# Reviewing a nanobody against Cadherin-23

The target is a cadherin domain of human Cadherin-23.

Target sequence: HNQPYSVRIPENTPVGTPIFIVNATDPDLGAGGSVLYSFQPPSQFFAIDSARGIVTVIRELDYETTQAYQLTVNATDQDKTRPLSTLANLAIIITDVQDMDPIF

Starting nanobody, numbered sequentially along the chain: QVQLVESGGGLVQPGGSLRLSCAASGSTFGLLLMGWYRQAPGEQRESVASMMIYGHAKYADSVKGRFTISRDNAKNTVALQMNSLKPEDTAVYYCHAERYVRGREDEYWGQGTQVTVSS

Here is the predicted structure of the unmutated complex.
Amino acid sequence: HNQPYSVRIPENTPVGTPIFIVNATDPDLGAGGSVLYSFQPPSQFFAIDSARGIVTVIRELDYETTQAYQLTVNATDQDKTRPLSTLANLAIIITDVQDMDPIF
Amino acid sequence: QVQLVESGGGLVQPGGSLRLSCAASGSTFGLLLMGWYRQAPGEQRESVASMMIYGHAKYADSVKGRFTISRDNAKNTVALQMNSLKPEDTAVYYCHAERYVRGREDEYWGQGTQVTVSS
């Protein structure tokens, strides 16, 4: 079941912040036992934990540069006989925040 | 370490409402999931509702349409609005949080607050 998923995060979300769990919103992607998650292709701004499907910010975000990311999550079932892969789309929408005035 | 403190439990008649609140303090960066579990006497603890930091709530089937979870990330609080309460909702309600930082997973529980629904 290939459902597009969306999450909206502010541009000032710090690097290291976990923002989303793939299998918590789509049981088809996490219903089976050993599933490995990846982004295909890899993202320079977000990483996904292969075991848990936790998506984390890995690079500073800037609304003025990029307002949205379209990522493809690969979920591969580790069944040894016939490994099966499922692809899902994840949209990460960056929301604008007003800059604070500079402090001297 | 994260400390979770619940409030808002009590005694209410069937059909009534209560609002539970939970505040997280301490090392709160990375609290991806916050939510509520409950445990009635002689029963296993069960998930009631949970919410990811940027939306995406989940509910137990038995409470859908009656309970609403909400979260204030600036205050690190999660709340459970419980409407149309039934005697079977009687339980100790526990705040629950999961923290994910640098590949580490930590789980935290509150002390629980009693909710009693009886005529």

All structures and binding effects described here come from computation, and none has been measured in a laboratory.

## CDR1 and CDR3 around target P18

The first mutant, F29->V in the binder's CDR1, is predicted to be strongly deleterious. In the starting baseline, F29 rests against a target loop at P14, G16 and T17. With valine, the model finds no reliable binding arrangement. A short, branched side chain probably cannot cover the surface that the flat ring spans.

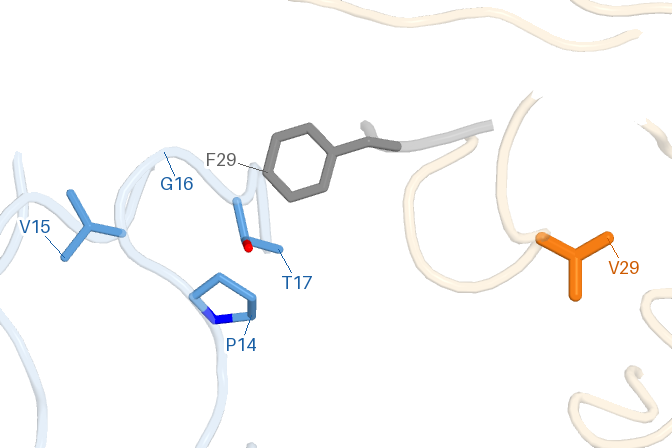
F29->V overlaid on the baseline pose near target P14, G16 and T17, with the old side chain gray, the new one orange and target residues blue. Here and below, any dashes link polar atoms that lie close in one sampled model; a bond that most other predictions lack is treated as absent in the text.

Next door, G30->E is also predicted to be highly deleterious. The binder's glycine only grazes target P18, and the glutamate mutant cannot be placed with confidence. A charged side chain may be unwelcome here, or the loop may need glycine's small size and backbone freedom.

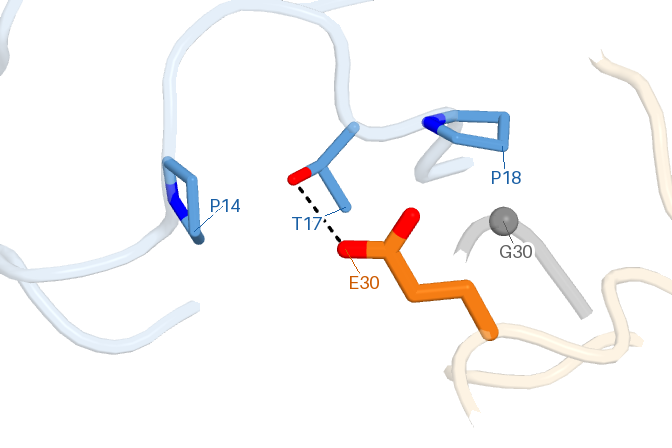
G30->E beside target P14, T17 and P18.

In CDR3, Y100->H is predicted to be neutral. Histidine lies against target P18 and I54, just as tyrosine does, which suggests that a smaller, more polar ring can do the same job. With no clear gain, the baseline keeps Y100.

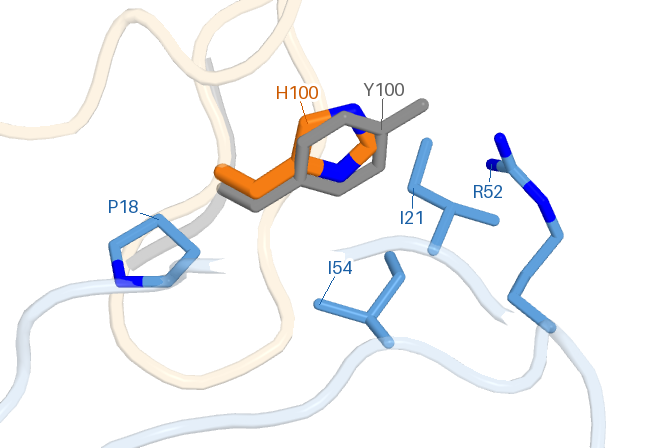
Y100->H with target P18, R52 and I54.

The CDR1 mutation L32->Y is predicted to be severely deleterious. The binder's leucine sits in a hydrophobic patch formed by target P18, I19, F20, I21 and I54, and tyrosine leaves no dependable model of the complex. Its long, rigid ring and hydroxyl probably fit poorly in such close, nonpolar surroundings.

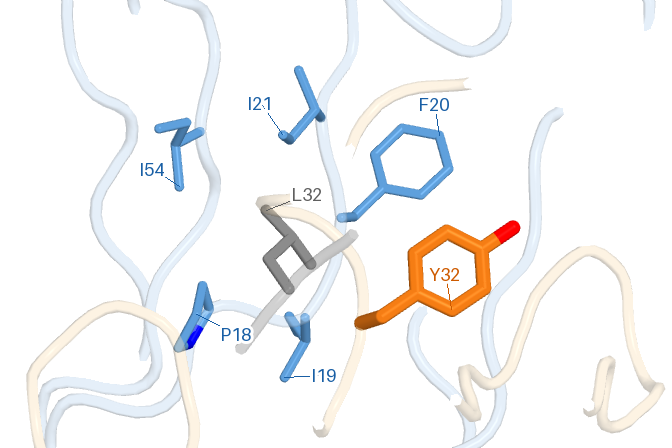
L32->Y among target P18, I19, F20, I21 and I54.

## The CDR2 tip and the neighbouring loops

Y54->F, in the binder's CDR2, is predicted to be beneficial. Phenylalanine retains tyrosine's contacts with target I9, P10 and I19 and also reaches T13. The tyrosine hydroxyl has no modelled hydrogen bond to the target, so removing it plausibly spares the cost of burying a polar group while preserving the ring. This mutant becomes the baseline.

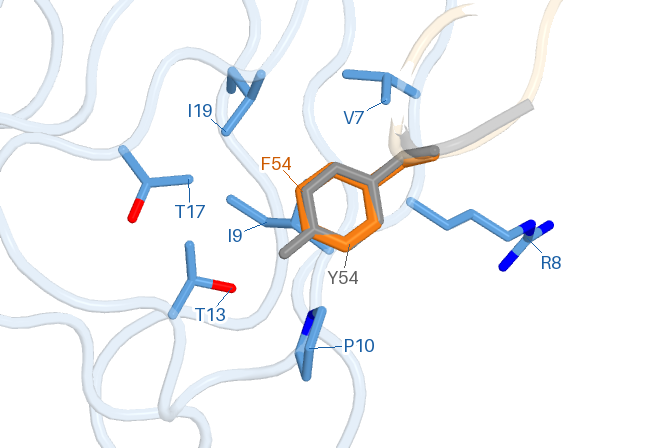
Y54->F near target I9, P10, T13 and I19.

At the same position, F54->V is predicted to be strongly deleterious. The binder's ring spans target I9, P10, T13 and I19, whereas the valine mutant has no convincing bound structure. Hydrophobicity alone seems insufficient, and valine is probably too short to fill the site.

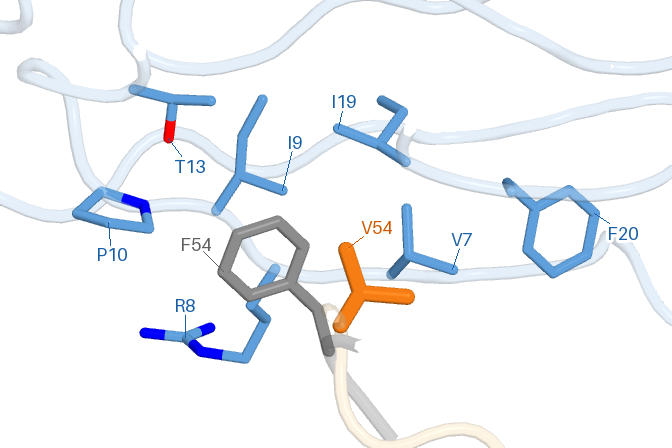
F54->V with target I9, P10, T13 and I19.

Back in CDR1, the mutation G30->L is predicted to be very deleterious. Leucine might in principle build on glycine's faint contact with target P18, but the modelled complex becomes unreliable. Since an uncharged side chain fares as badly as glutamate, limited room or backbone geometry is a likelier explanation than charge.

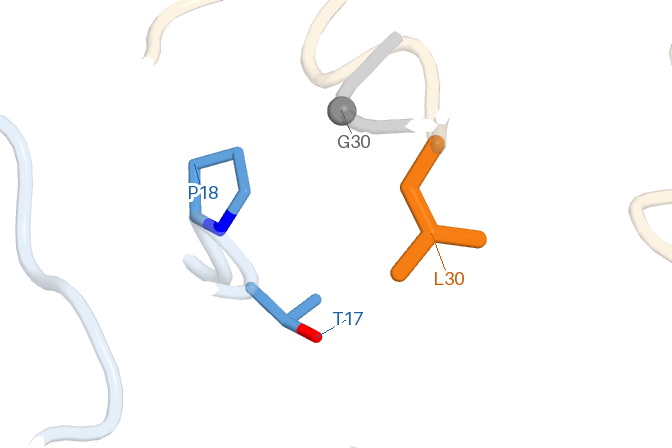
G30->L superimposed on the baseline pose beside target T17 and P18.

Reversing a CDR3 charge with E105->K is predicted to be severely deleterious. The binder's glutamate lies against target R52 and forms a salt bridge with it. Lysine would remove that attraction and bring two positive charges together, which probably explains why the mutant has no trustworthy pose.

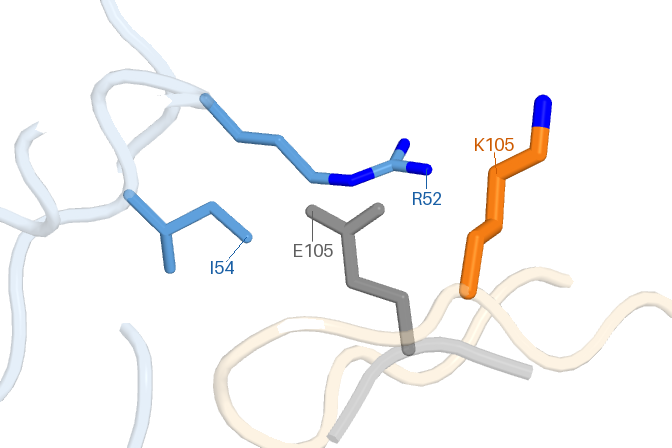
E105->K near target R52 and I54.

Y100->L, also in CDR3, is predicted to be strongly deleterious. Tyrosine covers target P18 and I54, but with leucine the binder cannot be positioned reliably. Given that histidine is tolerated, this site appears to value a flat ring, or perhaps a polar group, over a purely aliphatic side chain.

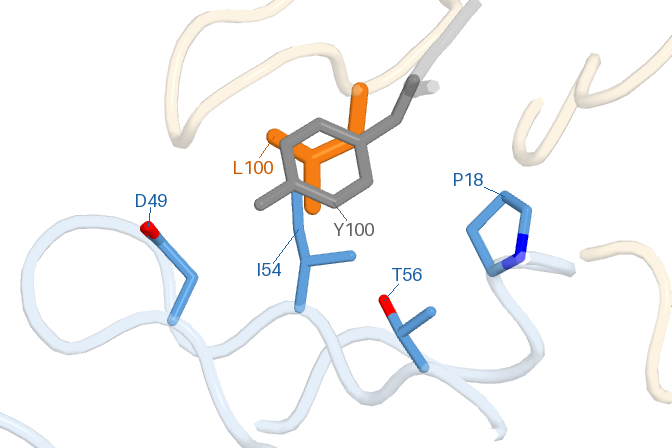
Y100->L overlaid on the baseline pose with target P18, D49, I54 and T56.

For the CDR2 mutation F54->H, the effect is predicted to be highly deleterious. Phenylalanine's packing against target I9, P10, T13 and I19 gives way to an uncertain complex. Histidine is aromatic, but it is smaller and its nitrogens need polar partners that this largely hydrophobic site may not offer. A ring that is accepted at binder position 100 therefore need not suit position 54.

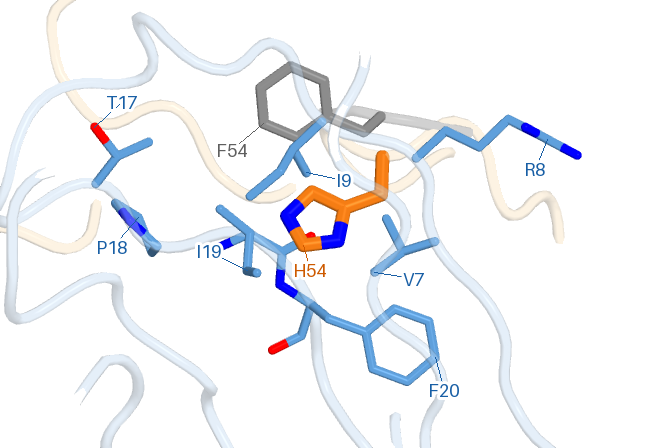
F54->H placed on the baseline pose near target V7, I9, I19 and F20.

One residue earlier, I53->P is predicted to be severely deleterious. The binder's isoleucine touches target I19, and the proline mutant yields no credible binding mode. Proline shortens the side chain's reach, removes a backbone NH and restricts the loop, so it may also displace the adjacent F54.

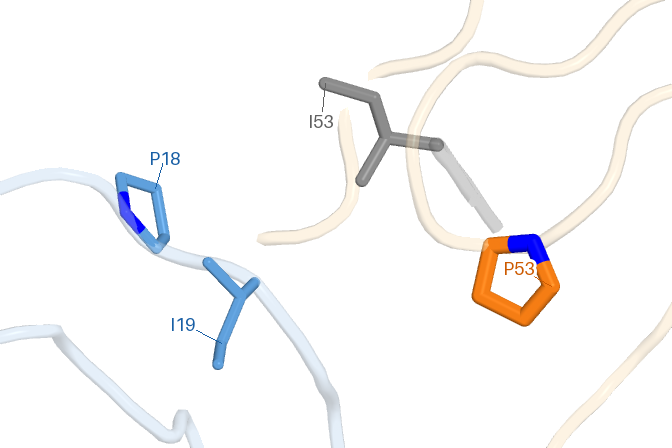
I53->P beside target P18 and I19.

## CDR2 along the target strands

The binder mutation M52->Q is predicted to be beneficial. Methionine packs against target F20 and I21. Glutamine gives up F20 but stays against I21 and forms a hydrogen bond to its backbone, while the binder's F54 loses its contact with target T13. The new bond probably outweighs the lost packing: glutamine has a similar length to methionine, and its amide can pair with an exposed backbone group on a strand. Q52 joins F54 in the baseline.

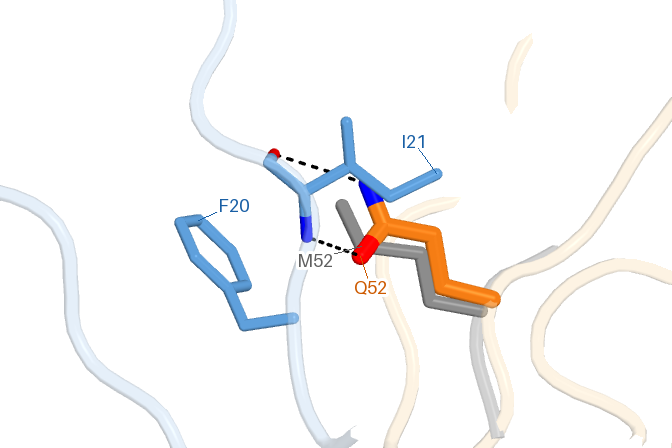
M52->Q with target F20 and I21.

On this baseline, restoring tyrosine with F54->Y is predicted to be deleterious. Both rings contact target V7, I9, P10 and I19, and the mutant even adds a contact between binder K58 and target N23. The contacts thus do not explain the decline, although it agrees with the earlier inference that the hydroxyl is a liability.

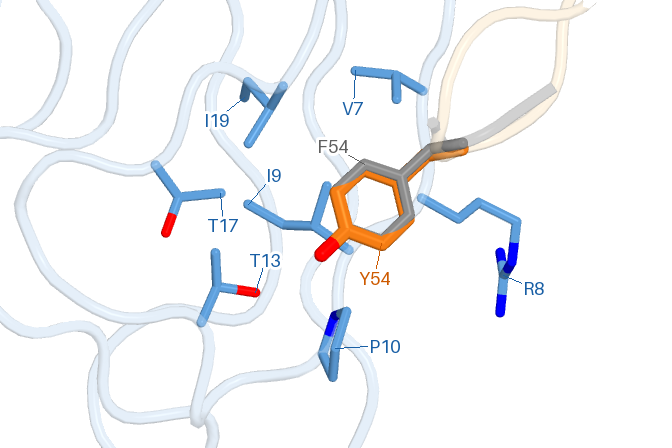
F54->Y among target V7, I9, P10 and I19.

F54->M is predicted to be strongly deleterious. Replacing the ring that sits against target V7, I9, P10 and I19 leaves no well-defined complex. Methionine is hydrophobic and has reach, but it is narrow and flexible. Together with the valine, histidine and tyrosine results, this suggests a need for a broad, rigid and entirely nonpolar side chain.

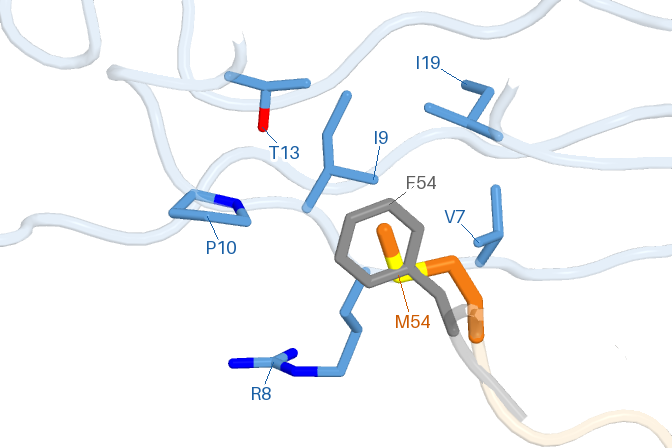
F54->M near target V7, I9, P10 and I19.

## CDR1 across target P14 to I21

The CDR1 mutation L32->I is predicted to be beneficial. Isoleucine keeps the contacts with target P18, I19, F20 and I21 but no longer reaches target I54. Meanwhile, the binder's Y100 gains packing against target D49 and R52 and a hydrogen bond to D49. Moving the branch closer to the backbone may let CDR3 settle more closely, so the benefit could be largely indirect. I32 is carried into the baseline alongside Q52 and F54.

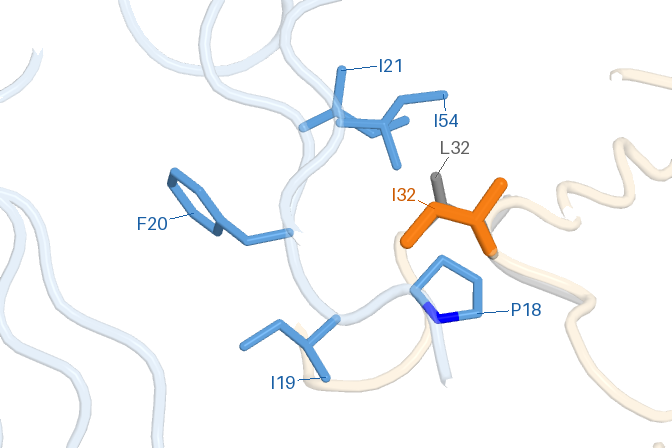
L32->I with target P18, I19, F20, I21 and I54.

G30->P is predicted to be deleterious. Proline turns glycine's glancing contact with target P18 into real packing, but the binder's F29 loses its contact with target G16. The rigid residue probably shifts the loop at its neighbour's expense. All three replacements rank below glycine, consistent with a position that needs minimal bulk or backbone freedom.

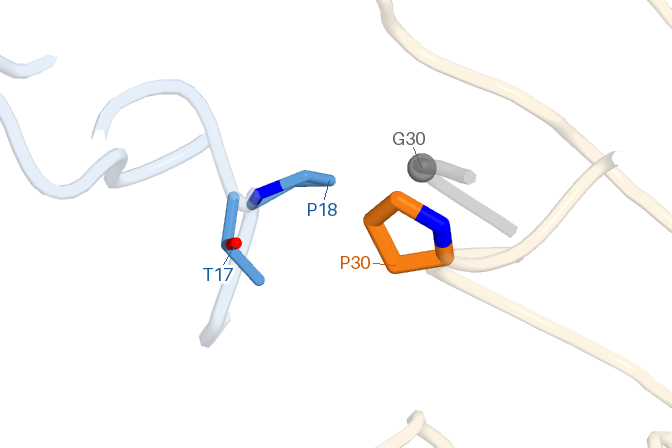
G30->P beside target T17 and P18.

Further along CDR1, L33->M is predicted to be deleterious. Leucine and methionine both just brush target I21, so the contacts offer no explanation. Leucine may help support the binder's own loops, but that is conjecture.

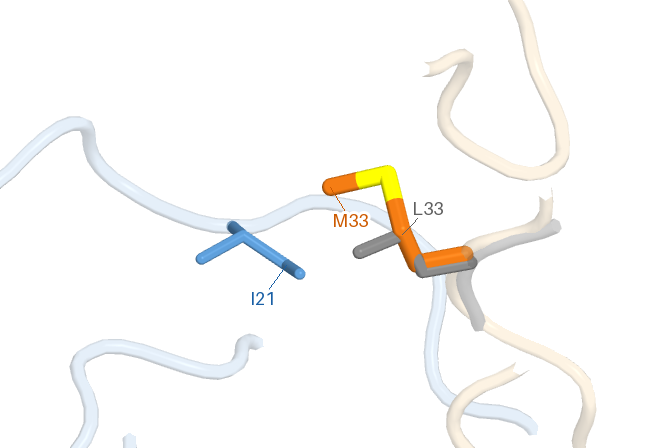
L33->M near target I21.

Applied to the current baseline, F29->V is predicted to be deleterious. Phenylalanine's contacts with target P14, G16 and T17 disappear, valine makes no consistent contact in their place, and binder Y100 loses its packing against target R52. The penalty is milder than in the starting design, perhaps because the accumulated mutations help hold the complex together, but the ring is still preferred.

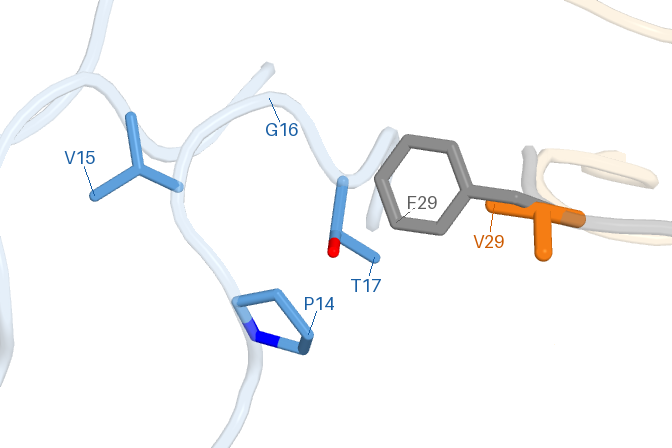
F29->V with target P14, V15, G16 and T17.

## The interface as a whole

The best design combines L32->I, M52->Q and Y54->F. It is predicted to be a large improvement on the starting nanobody, and its interface is modelled with confidence.

Final sequence: QVQLVESGGGLVQPGGSLRLSCAASGSTFGLILMGWYRQAPGEQRESVASMQIFGHAKYADSVKGRFTISRDNAKNTVALQMNSLKPEDTAVYYCHAERYVRGREDEYWGQGTQVTVSS

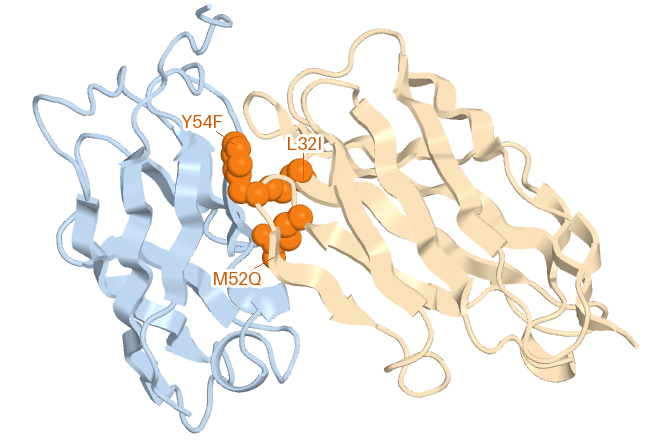
The final complex, with the target pale blue, the binder pale orange and the side chains that differ from the start shown as orange spheres.

The predictions favor closely fitted hydrophobic side chains around the target's P18 to I21 stretch. Binder position 32 does best with a compact aliphatic residue, isoleucine ahead of leucine, while I53 covers target I19. On either side, the binder's F54 lies against target V7, I9, P10 and I19, and its F29 against the target loop at P14, G16 and T17. Glycine is preferred at binder position 30, and leucine over methionine at 33.

Polar groups are favored where they have a specific partner. Binder Q52 hydrogen-bonds to the backbone of target I21, and binder E105 supplies a negative charge for target R52. Binder Y100 offers a ring to target P18 and I54 and a hydrogen bond to D49. Histidine matches tyrosine there in the starting design but is untested once that bond is present. Binder H56 also bonds to the backbone of target S6 and packs against V7 and F20, though no mutant tests its importance.

The predictions argue against shrinking binder F29 to valine, adding a side chain at 30, putting a bulky ring at 32 or proline at 53, and using leucine at 100 or a positive charge at 105. At binder position 54, both polar rings and non-aromatic side chains fall short of phenylalanine.